Substitutions in a minibinder against MraZ

The starting design is an 83-residue, four-helix minibinder modelled against the bacterial transcriptional regulator MraZ.

Target sequence: MPSFKGQYEHSIDDKGRVAFPAKLRKNLSPDAQEKFTIVRGQSEECLYLYPENEWQAVEKKLSTVNSFSKKGRLVKRYLLRFAEDLSLDKQNRIALPSDHINYSAIDSKVVFIGMGEHIEIWSPAKLEEADENVSAESIEEIFEQVLGGDLENDGD

Starting binder sequence: GSSDLSSSERYIAYLVLRDAARRYARRHGEDLDDVMVGFMIFWILFEDSGNLDEAEEAFRQTPFGRFRRHFRRVLERALEVLR

In silico complex, binder last:
């Protein structure tokens, strides 16, 4: 099971290629065969990068959602509409699709953030903007207020 | 989301719910992939409707509906804190 963590900043070239962080590559399952699926973020202008074996697990679970219902079609369209396959090249780079680069406002630098089973990909400016919005109120205080021990009594 | 939440407030709520989903899986011995897919679905339904009651009801009808009370409660609490 991957345990992606840490934050890594690399330069992206004018063809959209960026080196995949070595510390994240160390944690790739061989079952991924150095392949990924990239999708768009749900709440912020960022990208999510899943190793192929992890994405296959997501797709398997999505297959249980009824595609003929309006809500089922909504969920699948939201998650799959902008999903694209990527691979590491021989120089351990990925090529980000141009429409995903535009969506995330990536220019010359790319930030990778390990999130356990997947990786977030950000422009530095958008990440800073998101962090500033959060840090205006201590996110630790908010997490404590919402998640502090008492949620263990969900039966209340 | 809620019509009254800013983009940053929705992002904070998203992060809180995602972290809560991971904690729930660990605490209750649930399959992490199941809980995380459930989280993604619940969040999409909430973003689509902007209404927690509608999101919970639609989510109940999915194969992941067993998580609905946890996700409902966490999101409801996060919205209260952010208000």

Binder helix 1 runs between two parts of the target, the Gln42 to Glu44 loop and a hydrophobic helical stretch that includes Ile142, Phe143, Val146 and Leu147. Helix 4 also reaches that stretch. Helix 2 lies against target Val58, Val75 and Leu79, with acidic binder residues meeting target Lys61 and Lys71 at either end. All structures and effects here are computed rather than measured, with each effect drawn from a comparison of predicted interfaces.

1. Under M40F, binding to the target is predicted to be worse than for the starting design. Binder Met40, in helix 2, rests against target Leu79. With phenylalanine the binder cannot be placed reliably, so its new contacts are unknown. A rigid ring may fit poorly where a flexible side chain sat, and Met40 stays.

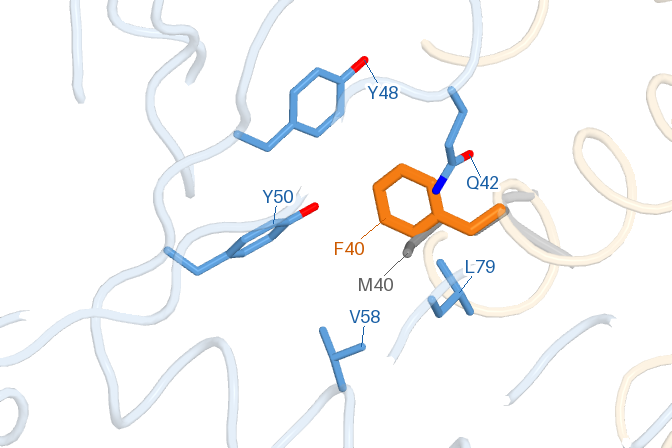
M40F, with the old side chain in gray, the new one in orange, and target Gln42, Tyr48, Tyr50, Val58 and Leu79 in blue. Here and below, any dashes link polar atoms that lie close in one sampled model; some don't hold up in repeat predictions, and the text doesn't count them.

2. Once Y14F is made, the binder is expected to grip the target more tightly than the starting design does. Tyr14, in binder helix 1, contacts target Gln42 and Ser43 and hydrogen-bonds to target Tyr48. Phenylalanine gives up that bond but also reaches target Glu44, which gains a salt bridge to binder Arg18. Losing the hydroxyl may let the ring settle better against the loop. Y14F is carried forward.

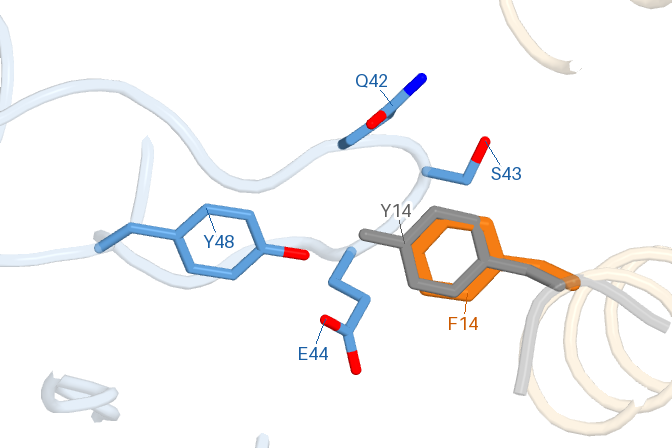
Y14F beside target Gln42, Ser43, Glu44 and Tyr48.

3. If R22H/L45Q/A58D is made, binding is predicted to be poorer than for the best design so far. In the binder, His22 loses arginine's salt bridge to target Glu117, and Gln45 only grazes target Val75, where leucine lay against both it and Lys71. Binder Asp58, in helix 3, gains a salt bridge to target Lys71, which apparently does not compensate. The loss cannot be assigned to one substitution, and none is kept.

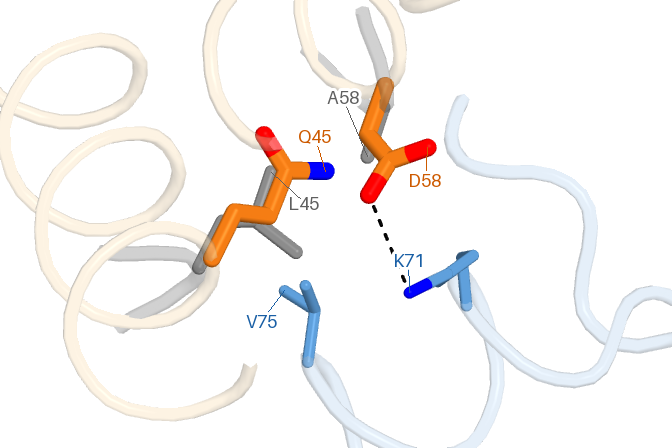
L45Q/A58D with target Lys71 and Val75.

4. Introduced into the best design so far, R22K produces no net change in predicted binding. Arg22, in binder helix 1, pairs with target Glu117, whereas lysine only brushes target Met115. That salt bridge therefore seems to contribute little, at least while the position remains positively charged. Arg22 stays.

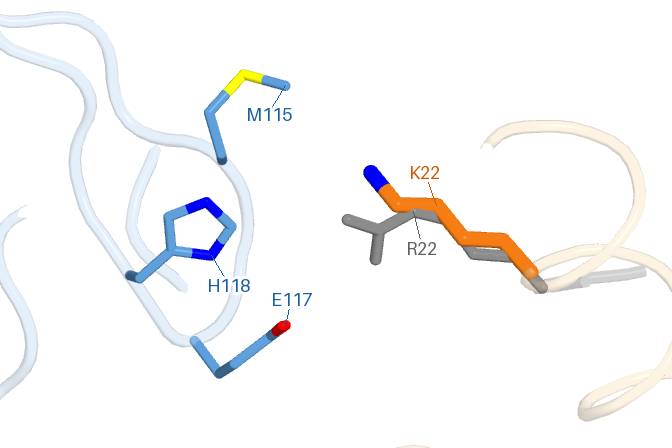
R22K near target Met115, Glu117 and His118.

5. The binder bearing S8R/D19M/H28S is predicted to engage the target more tightly than the best design so far. All three positions lie in binder helix 1. Arg8 keeps serine's contact with target Asn133 and adds a hydrogen bond to its backbone. Met19 replaces a carboxylate against target Phe143, plausibly a better match for that nonpolar ring. Ser28 drops histidine's marginal contact with target Asp154. The contributions are not separable, and all three are carried forward.

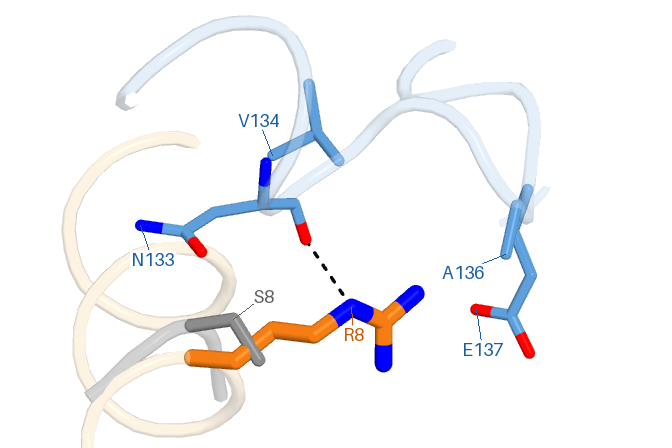
S8R alongside target Asn133, Val134, Ala136 and Glu137.

6. Under Y11F/W43K/L45F, predicted binding is far worse. Binder Phe11 lacks tyrosine's hydrogen bond to target Glu44 and its contact with Ala130. Binder Lys43 loses tryptophan's hydrogen bond to target Ser43 and most of its contact with Gln42, while binder Phe45 retains leucine's partners. The binder's unchanged Phe14 also leaves the Gln42 loop, suggesting that this whole patch loosens. The candidate is set aside.

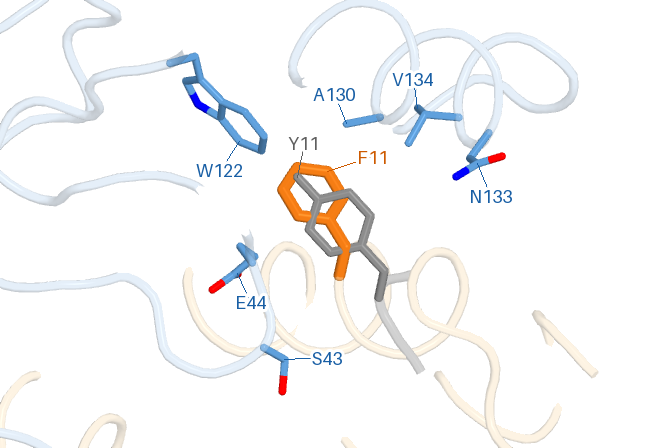
Y11F among target Ser43, Glu44, Trp122, Ala130, Asn133 and Val134.

7. Once I12R/Y24F/F64Y is made, the binder is expected to hold the target more loosely. Binder Ile12 lies against target Ile142; arginine instead meets target Ile139 and hydrogen-bonds to Ser138. Binder Phe24 loses a faint contact with target Gly155, and binder Tyr64 adds a hydrogen bond to the backbone of target Lys61. A charge among the isoleucines may cost more than the new bonds return, though this candidate does not isolate it. None is retained.

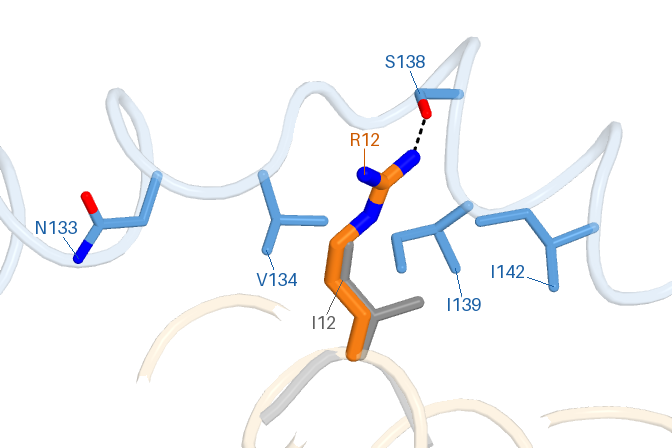
I12R with target Asn133, Val134, Ser138, Ile139 and Ile142.

8. If V74K is made, computed binding is poorer. Val74, in binder helix 4, sits against target Leu147. Lysine moves to target Val146, hydrogen-bonds to its backbone and forms a salt bridge with target Asp150. These polar contacts may not repay the lost hydrophobic fit and the cost of drawing a charge out of water. Val74 stays.

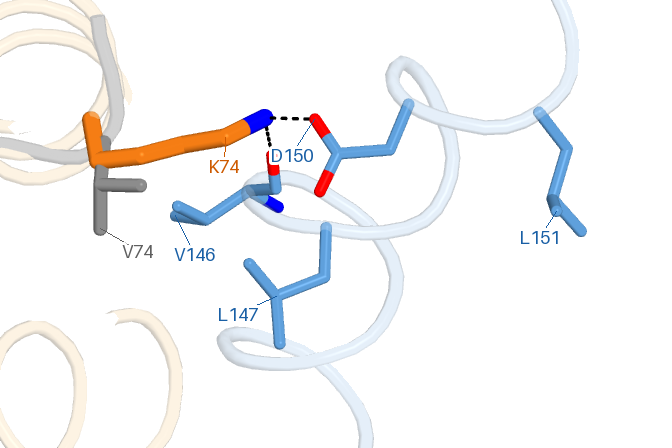
V74K beside target Val146, Leu147, Asp150 and Leu151.

9. Introduced into the best design so far, F39Q/F64E/R73Y produces a large loss in predicted binding. Binder position 39 skims target Gln42 before and after, and position 73 trades a slight contact with target Asp150 for slight ones with Val146 and Leu147. Binder Glu64 scarcely reaches target Lys61, on which phenylalanine rested, and binder Asp31 loses its salt bridge to that lysine. Disruption there is a possible cause, as is a disturbed binder fold. The set is dropped.

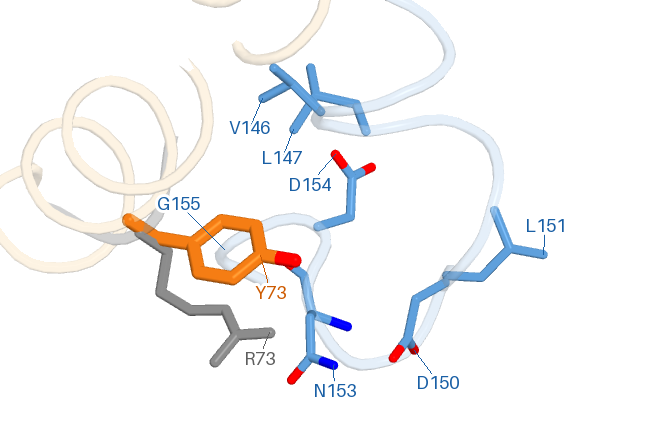
R73Y near target Val146, Leu147, Asp150, Leu151 and Asn153 to Gly155.

10. The binder bearing A20L/V37A/I41R is predicted to engage the target far less tightly. Beforehand, binder Ala20 meets target Leu147, binder Val37 meets target Val58 and Lys61, and binder Ile41 meets target Val75. The candidate has no dependable placement. Crowding at 20, a cavity at 37 or a buried charge at 41 could each contribute, and none of the substitutions is kept.

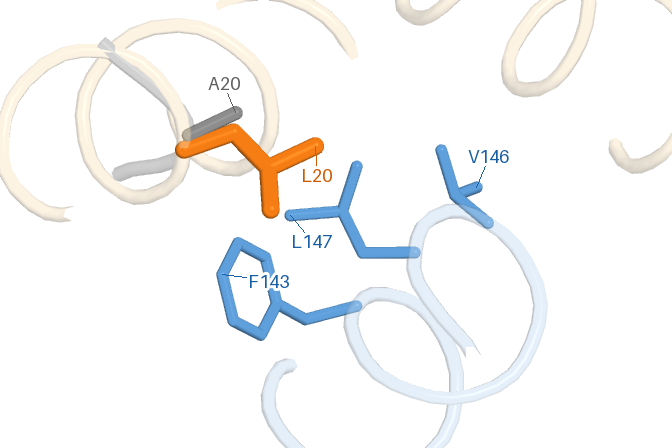
A20L, with the variant laid onto the earlier design's pose, beside target Phe143, Val146 and Leu147.

11. Under V81F, predicted binding is essentially unaffected. Val81, near the end of binder helix 4, contacts target Gln145 and Val146, while phenylalanine contacts Gln145 and Ile142. Target Ile142 also gains binder Val16 as a partner and loses binder Ile12. Hydrophobic contact seems merely to be redistributed, and Val81 stays.

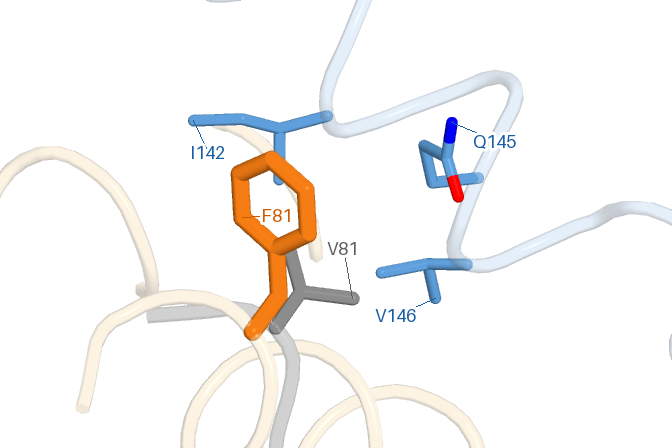
V81F with target Ile142, Gln145 and Val146.

12. Once V74E is made, the binder is expected to grip more loosely. Binder Val74 rests on target Leu147, but glutamate makes only glancing contact with it and with target Val146. Since both charges do worse here, the position probably needs nonpolar character. Val74 is again retained.

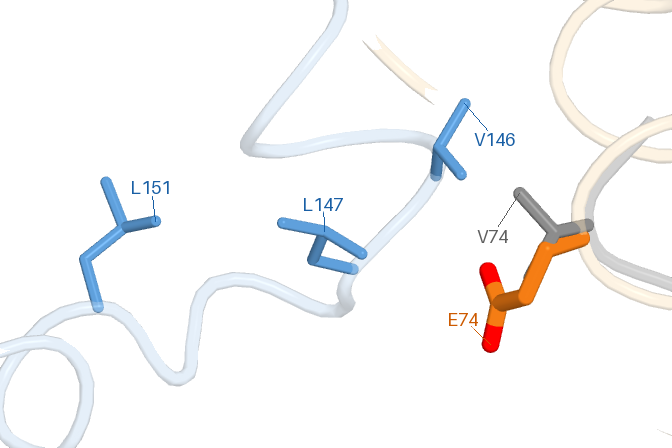
V74E beside target Val146, Leu147 and Leu151.

13. If A20I/R23L/W43Y is made, binding is predicted to be far poorer. Binder Ala20 and Arg23 both lie against target Leu147, with Arg23 also reaching target Phe143, and binder Trp43 holds target Gln42 and Ser43. The candidate's position on the target is too uncertain to give new contacts. Both candidates that enlarge Ala20 fare badly, hinting at limited room, but each carries other substitutions. The set is not kept.

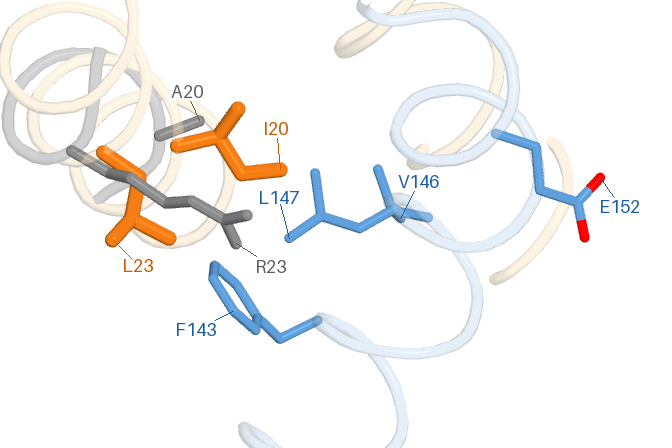
A20I/R23L with target Phe143, Val146, Leu147 and Glu152.

14. Introduced into the best design so far, R77K leaves predicted binding about the same. Lysine preserves the contact that Arg77, in binder helix 4, makes with target Val146 and adds a salt bridge to target Asp150. That pair may be too exposed to water to add much. Arg77 stays.

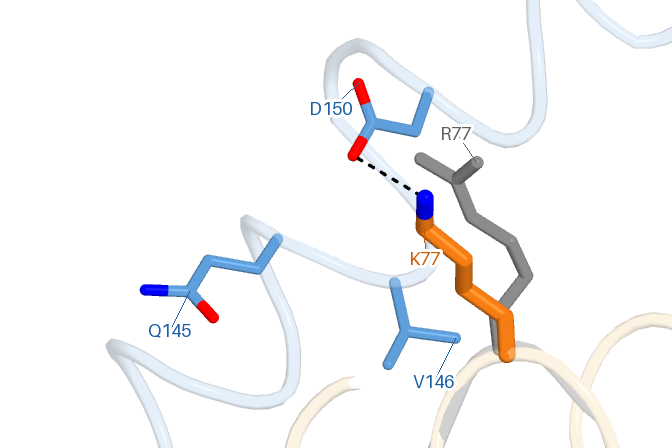
R77K near target Gln145, Val146 and Asp150.

15. The binder bearing F14V is predicted to engage the target far less tightly. Binder Phe14 covers target Gln42, Ser43 and Glu44, whereas valine hardly reaches the first two. Binder Tyr11 also loses its hydrogen bond to target Glu44, and binder Arg18 its salt bridge to target Glu120. The large ring appears to fill this site and support the polar contacts around it. Phe14 stays.

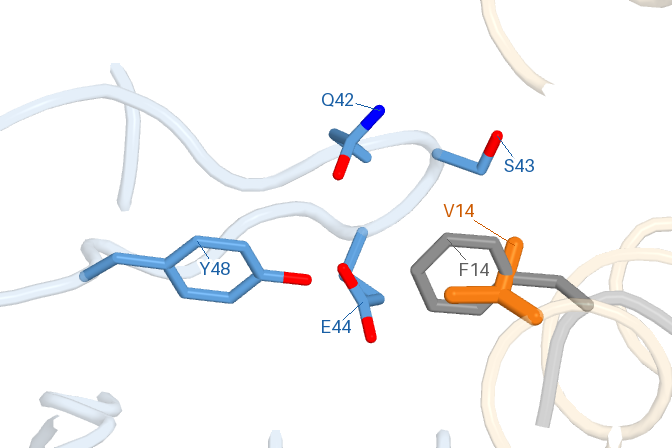
F14V beside target Gln42, Ser43, Glu44 and Tyr48.

16. Under V37R, computed binding is far worse. Val37, in binder helix 2, nestles against target Val58 and Lys61, and with arginine no trustworthy arrangement of the complex emerges. A long, positive side chain is probably hard to fit between a valine and a lysine. Val37 stays.

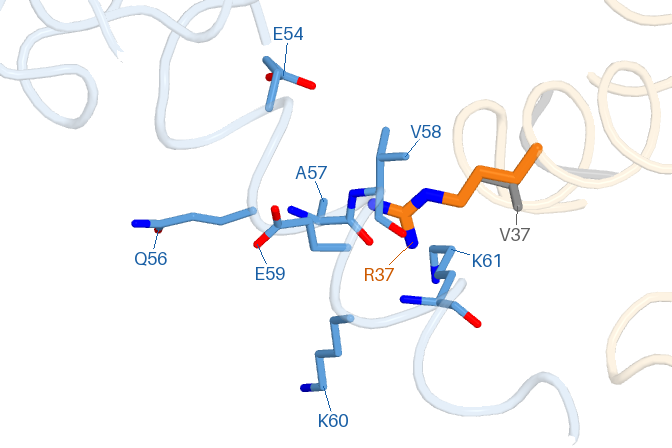
V37R, with the variant laid onto the earlier design's pose, near target Glu54 and Gln56 to Lys61.

17. Once D33R is made, the binder is expected to grip the target more tightly than the best design so far. Asp33, in binder helix 2, touches target Lys61 but sits close to the negative charge of target Glu54. Arginine keeps the Lys61 contact, forms a salt bridge with Glu54 and reaches target Met1. Turning a repulsion into an attraction is the likely source of the gain. D33R is carried forward.

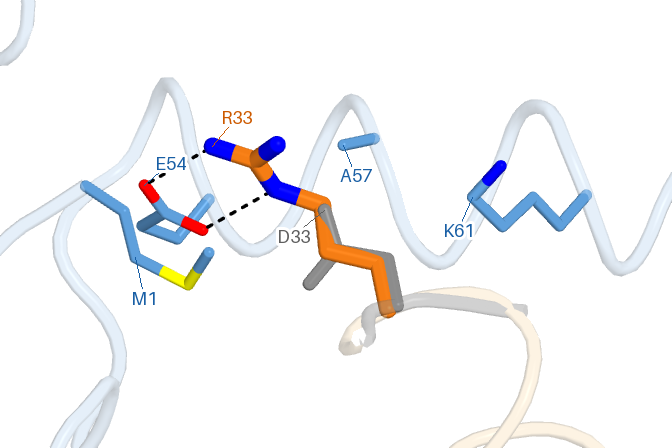
D33R among target Met1, Glu54, Ala57 and Lys61.

18. If D34L is made, predicted binding is poorer. Binder Asp34, next along helix 2, forms a salt bridge with target Lys61. Leucine still touches the lysine but cannot pair with its charge, and binder Asp31 and Arg33 lose their hold on it too. The acid seems to organize this cluster, and Asp34 stays.

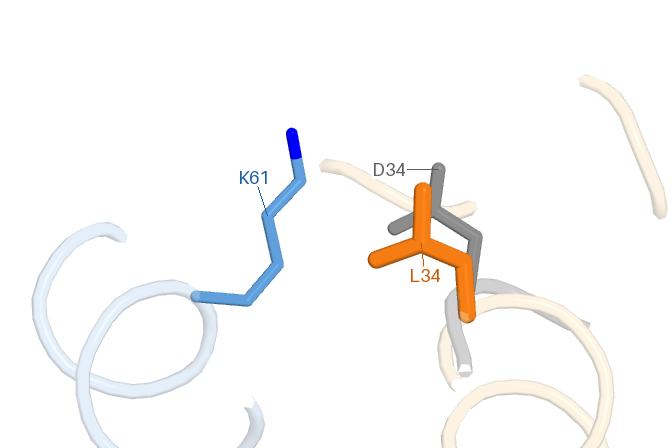
D34L beside target Lys61.

19. Introduced into the best design so far, L82G produces no net change in predicted binding. Leu82, at the end of binder helix 4, only brushes target Ile142, and glycine has no consistent partner. There is apparently little to lose here, and Leu82 stays.

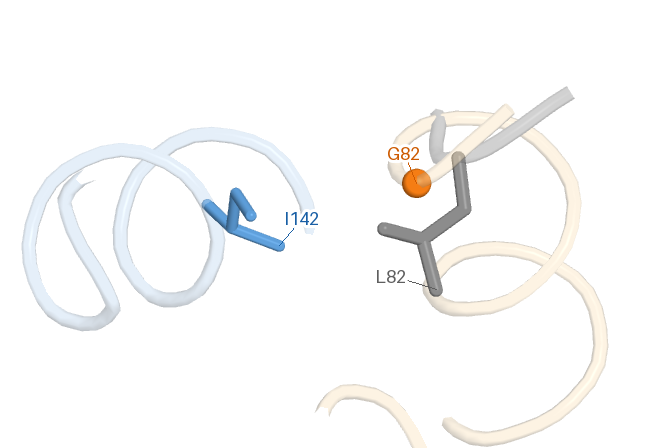
L82G near target Ile142.

The best design overall is candidate 17, which carries S8R/Y14F/D19M/H28S/D33R. Its interface is modelled with confidence, and its predicted binding is far better than that of the starting design.

Final binder sequence: GSSDLSSRERYIAFLVLRMAARRYARRSGEDLRDVMVGFMIFWILFEDSGNLDEAEEAFRQTPFGRFRRHFRRVLERALEVLR

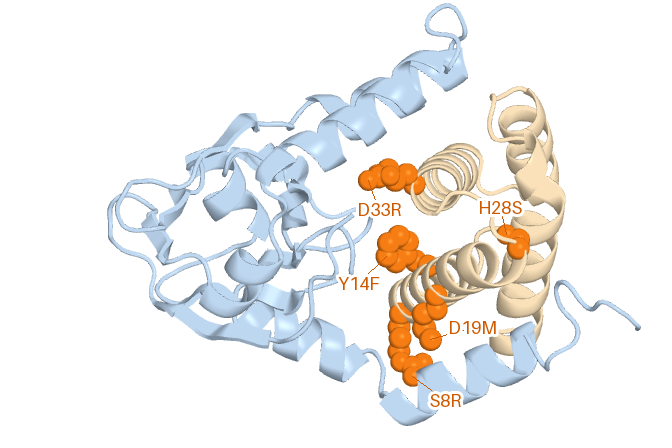
The whole final complex, with the target in pale blue, the binder in pale orange and side chains that differ from the start as orange spheres.

The predictions favor an interface carried mainly by binder helices 1 and 2. At the target's Gln42 loop, binder position 14 does best with phenylalanine, ahead of tyrosine and far ahead of valine. Binder Tyr11, Arg18 and Trp43 supply the surrounding polar contacts, though their separate worth is untested. Along the target's hydrophobic stretch from Ile139 to Leu147, the favored binder residues are nonpolar: Val74 and, on evidence from combined substitutions only, Ile12, Met19 and a small Ala20. Binder Arg8 likewise has support only as part of a group.

On binder helix 2, the predictions favor a compact valine at 37 and a flexible methionine at 40, with Ile41, Ile44 and Leu45 completing the nonpolar face. Charge is best matched locally, positive at binder position 33 for target Glu54 and negative at 34 for target Lys61. Binder positions 22, 77, 81 and 82 tolerate the single substitutions tried. The predictions argue against shrinking binder Phe14, putting phenylalanine at 40, replacing Asp34 with a nonpolar residue, or placing charge in hydrophobic contacts such as 37 and 74, even when a new salt bridge results.